# Reading a minibinder's interface with a C2H2-type domain protein

The starting design was a helical minibinder of 64 residues that laid its second and third helices against a C2H2-type domain-containing protein from Bacillaceae.

Target sequence: MPFKLNRKKQTLEATHVQCPSCENISAVEKWNNIVKHTYGDSAPDVRQAAINRKNSFPFQCPSCYKGYSAHVLIFHQSEARRQKLSSSSKPSELS

Starting design: MEKEIKEFKKKVAEAGFSSEQEKRFVGLLDWILEQAKSGDKKSEKTLRKYFKSAKNYYKRLLNQ

Computed backbone of the complex, before any changes:
Amino acid sequence: MPFKLNRKKQTLEATHVQCPSCENISAVEKWNNIVKHTYGDSAPDVRQAAINRKNSFPFQCPSCYKGYSAHVLIFHQSEARRQKLSSSSKPSELS
Amino acid sequence: MEKEIKEFKKKVAEAGFSSEQEKRFVGLLDWILEQAKSGDKKSEKTLRKYFKSAKNYYKRLLNQ
Repeated sequence: MPFKLNRKKQTLEATHVQCPSCENISAVEKWNNIVKHTYGDSAPDVRQAAINRKNSFPFQCPSCYKGYSAHVLIFHQSEARRQKLSSSSKPSELS
Repeated sequence: MEKEIKEFKKKVAEAGFSSEQEKRFVGLLDWILEQAKSGDKKSEKTLRKYFKSAKNYYKRLLNQ
């Protein structure tokens, strides 16, 4: 129960995104920039897209370039935010 | 749509883009093909929009 209360907040506050295939962790800005080059101002923020399961917008991993709908991606807080929020954090397993 | 994507992949391969640029195109085009296999009518219209956006981006890169 308590673990699920923070999922939407964790996604919206995330600063890093992990590719579920190659496991690369990159800044949200890198994920956003790839699609901005292709789609311009029409590209949504990957965090906002992820909280809407109907959103199928094609994001791409900055390392392997595989495409995903945002809701299947793994979201992490930055080290600076993690340090601010707690002295330690469990990786993606906190969900 | 598959034939169109295969033809476009060949154009991308011939364009002389960097390896990373080429991977960006291939990754998007592969995603479009994977989504098209689901057969969702709403997805098909959206997928054609994404494909058009990829083609427009290709033209912008060639004009640099």

On binder helix 2, E20, K23 and R24 gathered around target Y65, while L28 and W31 rested on target P58. On helix 3, Y50 lay against target F57 and P58, S53 met target Y39, and Y57 and R60 reached target H37 and T38.

All structures and binding outcomes here were computed from predicted complexes, not measured. Each design was compared with its parent, the best design up to that point.

## 1. W31M

Binder W31 lay against target P58, G67 and Y68. Swapped into the parent, W31M impaired predicted binding. Methionine reached the same residues, but its thin, flexible chain probably covered them less well than a ring.

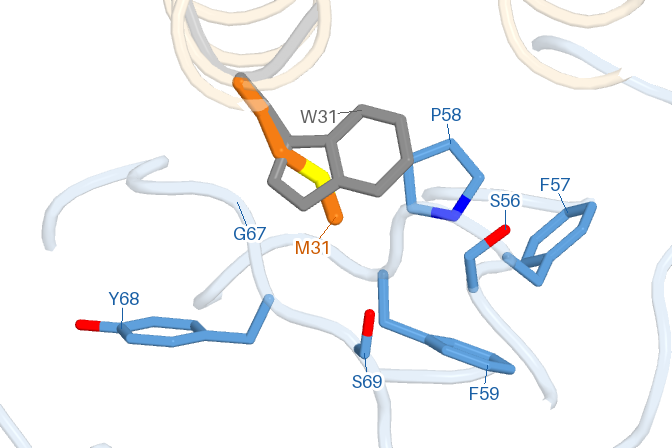
W31M near target P58, G67 and Y68, with the old side chain gray, the new one orange and target residues blue. These views use one predicted model apiece and draw its polar contacts as dashes; some don't hold up in repeat predictions, and the text doesn't count them.

## 2. W31Y, A54L and Y57F

Binder W31 covered target P58, G67 and Y68; on helix 3, A54 had no stable partner and Y57 met target H37 and T38. The prediction for this trio was favorable, and it became the parent.

Y31 kept tryptophan's partners and added hydrogen bonds to target S69 and the S56 backbone. L54 grazed target T38, and binder F57 rested on that same residue. A ring with a hydroxyl plausibly suited the polar loop edge, though no substitution was tested separately.

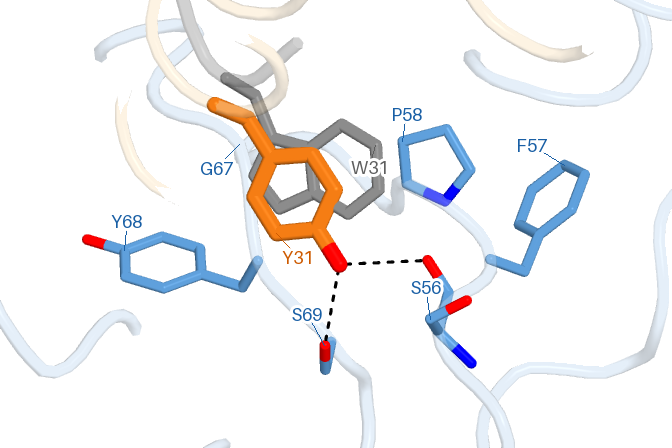
W31Y among target S56, P58, G67, Y68 and S69.

## 3. R24I and Y31Q

Binder R24 hydrogen-bonded to target I34, T38 and Q60, and Y31 to target S56 and S69. With these substitutions, predicted binding suffered greatly.

Of arginine's bonds, I24 kept only the one from its backbone to target Q60. Q31 still bonded to target S69 but released S56. Losing a polar side chain at 24, a ring at 31, or both could explain the drop.

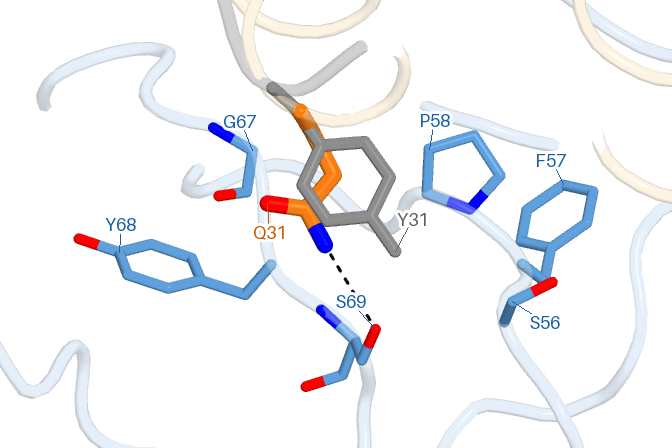
Y31Q beside target S56, P58 and S69.

## 4. K23R

Binder K23, on helix 2, leaned on target Y65. The K23R variant was predicted to bind about as well as the parent and was not kept. Arginine made the same contact, suggesting that either long, positive side chain could serve.

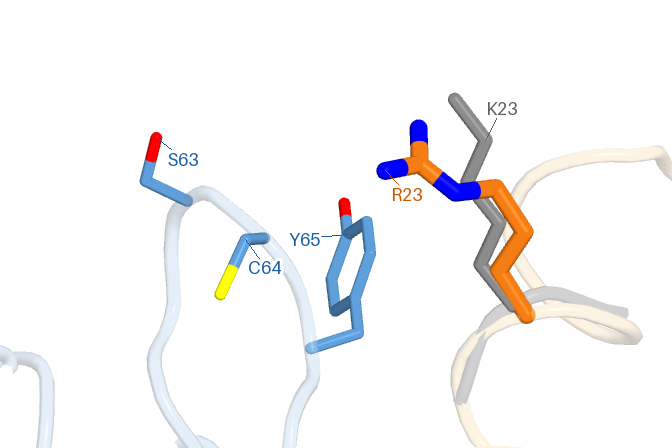
K23R beside target S63, C64 and Y65.

## 5. L47Y

Binder L47, on helix 3, had no lasting contact with the target. When L47Y was modeled, the complex was essentially unaffected, and the parent stayed. Y47 reached target S56, while binder Y31 traded its bond to the target S56 backbone for one to the S69 backbone. The added contact apparently brought little net benefit.

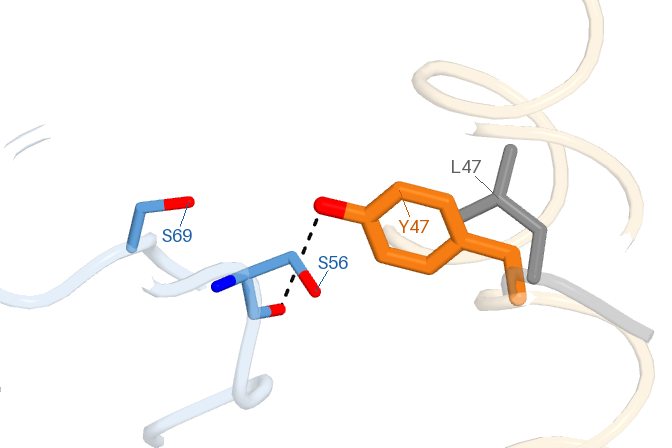
L47Y near target S56 and S69.

## 6. Y50E

Binder Y50 covered the target loop at S56, F57 and P58 and hydrogen-bonded to its F57 backbone. Introduced into the parent, Y50E weakened predicted binding. E50 retained only the contact with target P58. A charged carboxylate was probably a poor match for this largely nonpolar patch.

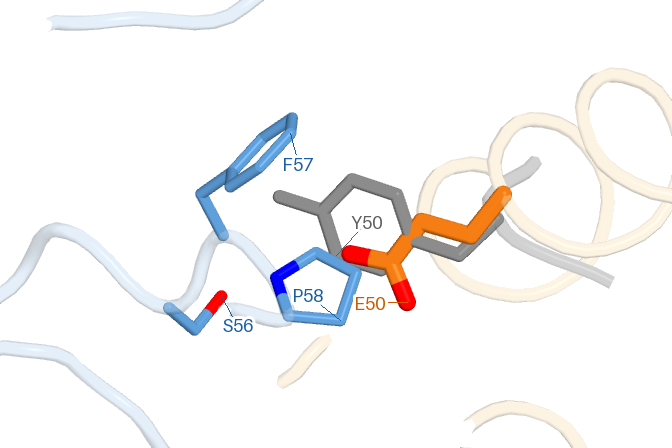
Y50E against target S56, F57 and P58.

## 7. K23Y and G27A

On helix 2, K23 touched target Y65, and G27 lay just within reach of target Q60, Y65 and G67. The computed effect was strongly unfavorable. No reliable binding pose emerged, so new contacts could not be read. Even a methyl group at 27 may have crowded the target, although K23Y could also have been responsible.

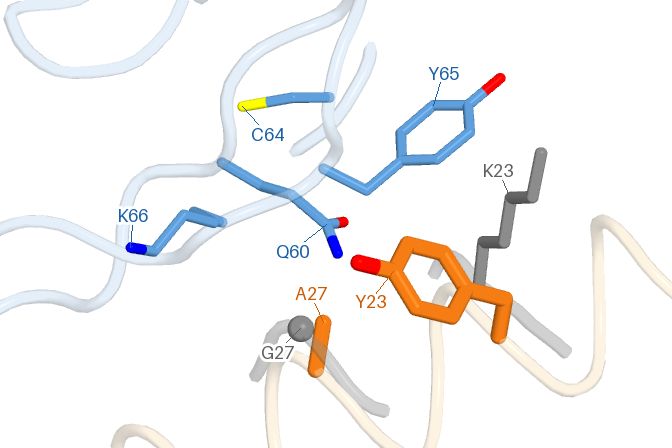
K23Y and G27A near target Q60, C64, Y65 and K66.

## 8. K23R, Y31F and L54A

Binder K23 met target Y65, Y31 bonded to target S56 and S69, and L54 brushed target T38. With this combination, predicted binding suffered.

R23 kept its contact and A54 had no regular partner. F31 still covered target P58, G67 and Y68 but lacked tyrosine's hydrogen bonds. That suggested a role for the hydroxyl, without separating it from the loss of leucine.

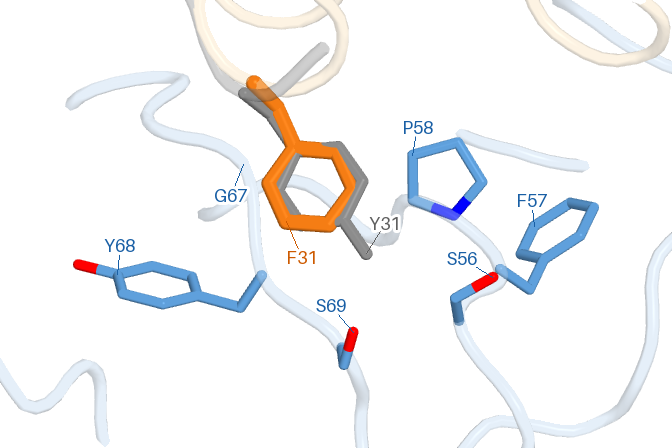
Y31F among target S56, P58, Y68 and S69.

## 9. G27H, Y50D and F57P

Binder G27 skimmed target Q60, Y65 and G67, Y50 covered the target's P58 loop, and binder F57 touched target T38. This variant was predicted to bind far worse, and its placement was uncertain. Bulk at 27, charge at 50 and a helix-breaking proline at 57 were all plausible causes.

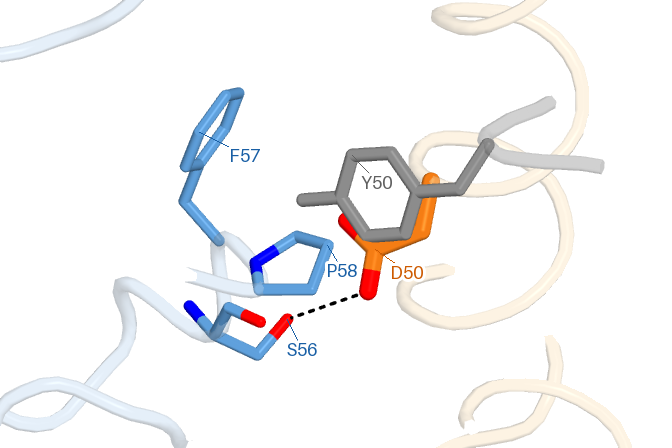
Y50D near target S56, F57 and P58.

## 10. R24H and Y50S

Binder R24 contacted target I34, T38, Q60 and Y65, while Y50 spanned target S56 to P58. When the pair was modeled, the complex was stabilized, and both substitutions were carried forward.

H24 preserved the hydrogen bonds to target T38 and Q60. S50 touched only target P58, but binder I32 and T46 now met target P58 and F57, respectively. Histidine may have supplied the useful bonds more compactly, while neighbors compensated for the missing tyrosine.

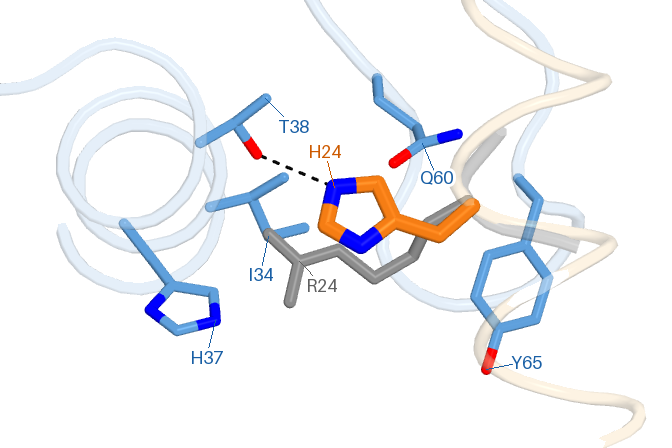
R24H among target I34, T38, Q60 and Y65.

## 11. H24R, K42D and S53G

Binder H24 bonded to target T38 and Q60; on helix 3, K42 had no consistent partner and S53 met target Y39. Placed in the parent, these substitutions impaired predicted binding.

R24 added bonds to target H37 and the I34 backbone, D42 remained unengaged, and G53 only brushed target T38 and Y39. Binder I32 left target P58. The contacts offered no clear explanation, and extra hydrogen bonds did not ensure a better design.

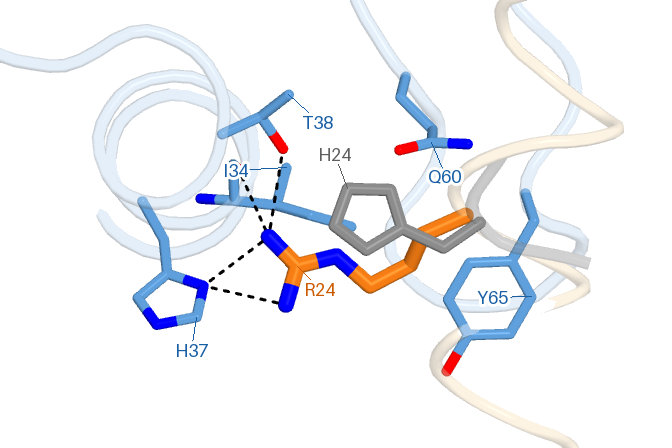
H24R near target I34, H37, T38 and Q60.

## 12. K42F and L54W

Binder K42 lacked a stable contact, and L54 lightly touched target T38 and Y39. The prediction was strongly unfavorable, with no dependable pose. Tryptophan may have been too large to fit beside the target helix, though a contribution from K42F could not be excluded.

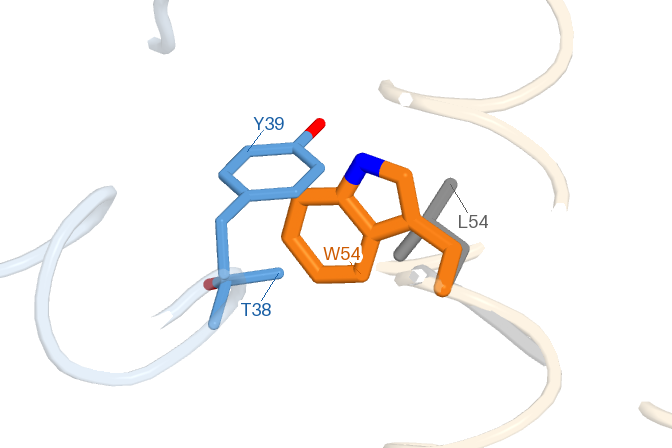
L54W laid onto the parent's pose, beside target T38 and Y39.

## 13. K23R and S50Y

Binder K23 rested on target Y65, and S50 on target P58. As for this pair, predicted binding declined.

R23 kept its partner. Y50 regained its broad loop contact and its bond to the target F57 backbone, but binder I32 and T46 lost their hold on that loop. The exchange may not have paid off in this setting, although K23R complicated the comparison.

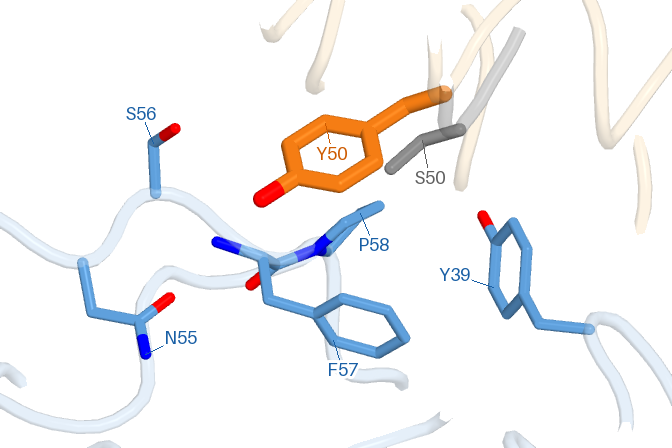
S50Y near target Y39, S56, F57 and P58.

## 14. S50Y and S53G

Binder S50 and S53, about a helical turn apart, touched target P58 and Y39, respectively. This variant was predicted to bind better and became the parent.

Y50 again covered the loop, and now its backbone also hydrogen-bonded to target Y39, which G53 only grazed. Removing the serine side chain may have let Y39 settle against helix 3. Each substitution had appeared without the other in a poorer design, suggesting cooperation, though those designs carried additional changes.

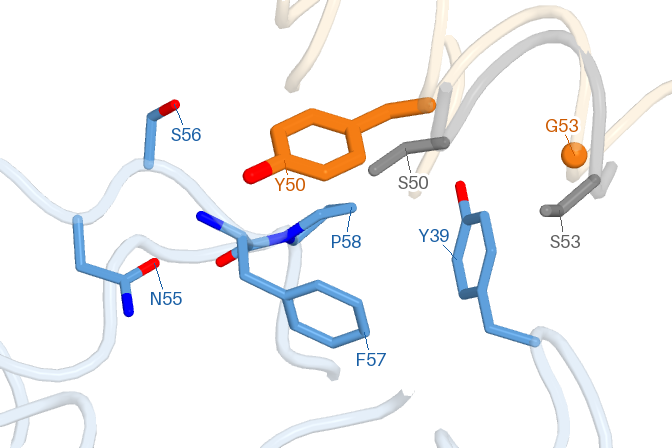
S50Y and S53G beside target Y39, S56, F57 and P58.

## 15. E20M, G27T and L54Y

Binder E20 hydrogen-bonded to target Y65, G27 skimmed target Q60, Y65 and G67, and L54 brushed target T38 and Y39. When these substitutions were modeled, the complex was greatly destabilized and had no trustworthy arrangement. Crowding at 27 or 54 would fit the earlier designs, and methionine also lacked glutamate's polar tip.

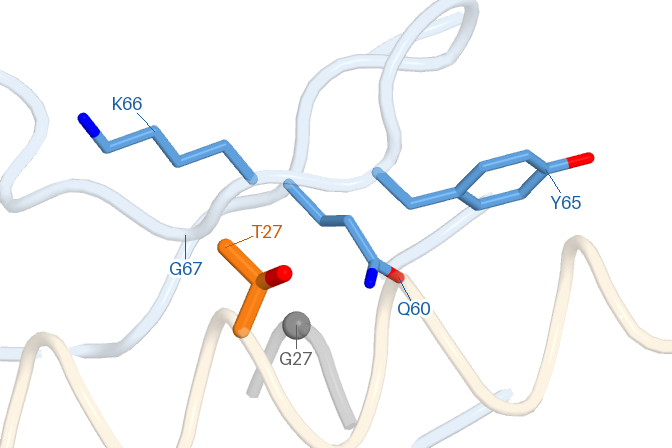
G27T laid onto the parent's pose, near target Q60, Y65, K66 and G67.

## 16. H24R, Q35E and F57L

Binder H24 bonded to target T38 and Q60, Q35 on helix 2 grazed target S56 and S69, and binder F57 covered target H37 and T38. Swapped into the parent, this set reduced predicted binding.

R24 made no bond to target T38, E35 had no lasting contact, and L57 kept only target T38. Binder R60 also lost its bonds to the target backbone. A looser grip on the target helix was a likely cause.

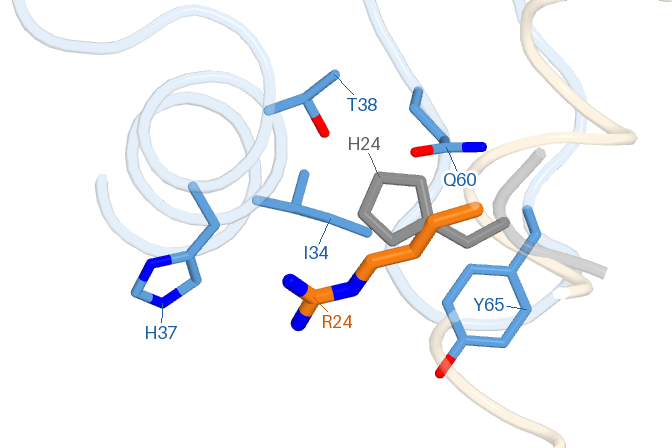
H24R among target H37, T38, Q60 and Y65.

## 17. L54V and F57Q

Binder L54 lightly met target T38 and Y39, and binder F57 lay on target H37 and T38. The computed effect was unfavorable.

V54 made similar light contacts, but Q57 missed target H37, and binder H24 lost its bond to target T38. Glutamine probably covered this surface less well than a flat ring, though valine's share remained unknown.

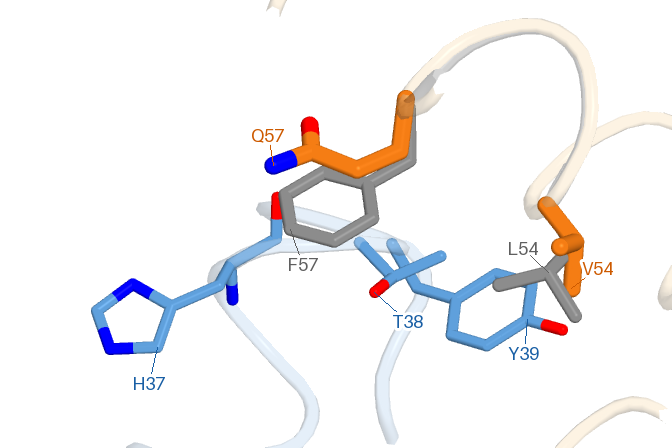
F57Q and L54V against target H37, T38 and Y39.

## 18. G53A and R60Q

Binder G53 skimmed target T38 and Y39, while R60 bonded to the backbone of target H37 and T38. With these changes, predicted binding suffered.

The new glutamine made no stable contact. A53 pressed on target Y39, and binder Y50 lost its backbone bond to that residue. Glutamine was probably too short to replace arginine, and alanine may have taken up room that target Y39 needed.

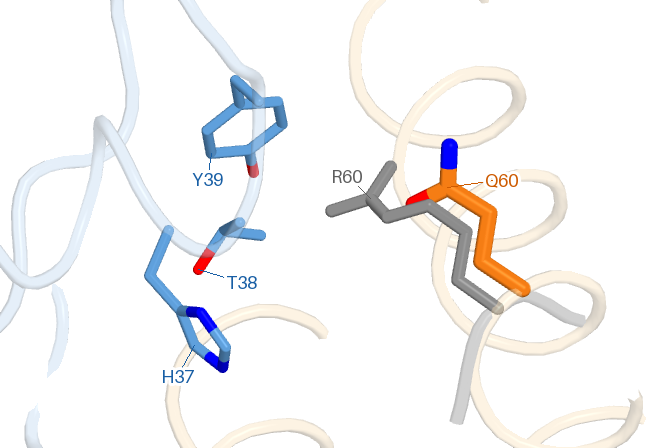
R60Q near target H37, T38 and Y39.

## 19. E34R

Binder E34, on helix 2, had no regular partner on the target. The E34R variant was predicted to bind better and was kept.

R34 hydrogen-bonded to the backbone of target G67, while binder Y31 gave up some packing on target S56. Arginine can donate a hydrogen bond to a backbone carbonyl, which glutamate cannot, and this likely explained the gain.

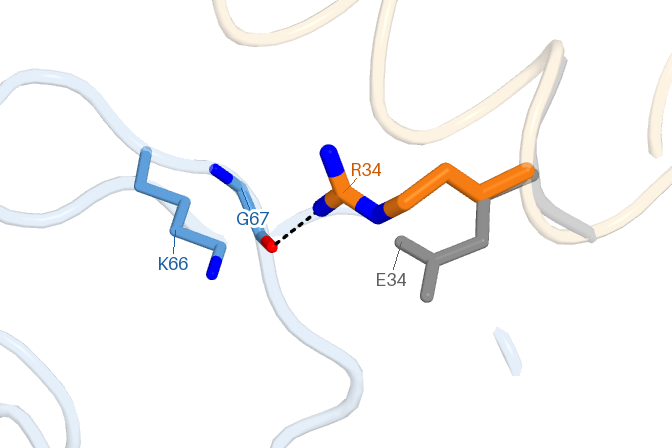
E34R beside target K66 and G67.

## What this target wants from a binder

Design 19 was the best overall and was predicted to bind far better than the start, with a confidently modeled interface. It carried R24H, W31Y, E34R, S53G, A54L and Y57F.

Final design: MEKEIKEFKKKVAEAGFSSEQEKHFVGLLDYILRQAKSGDKKSEKTLRKYFKGLKNFYKRLLNQ

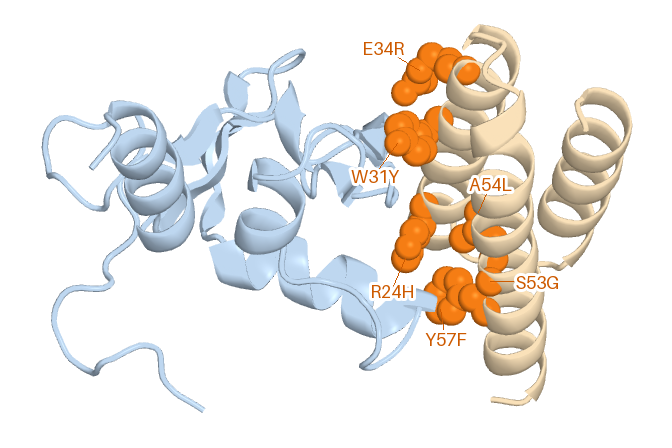
The final complex, with the target pale blue, the binder pale orange and side chains that differ from the start as orange spheres.

On binder helix 2, the predictions favored tyrosine at 31, with a ring for target P58, G67 and Y68 and a hydroxyl for the nearby serines. They also favored histidine at 24, bonding to target T38 and Q60, and arginine at 34, reaching the target G67 backbone. Lysine or arginine served at 23. Binder L28 packed against target P58 and Q60 but was never varied.

On helix 3, the predictions favored tyrosine at 50 together with glycine at 53, leucine at 54 against target Y39, and phenylalanine at 57 and arginine at 60 against target H37 and T38.

They argued against methionine at 31, acidic residues at 50, any side chain at 27, large aromatics at 54, and losing the ring at 57 or the arginine at 60. Most of these preferences came from combined substitutions, so they are less certain than the separately modeled costs of W31M and Y50E and the benefit of E34R.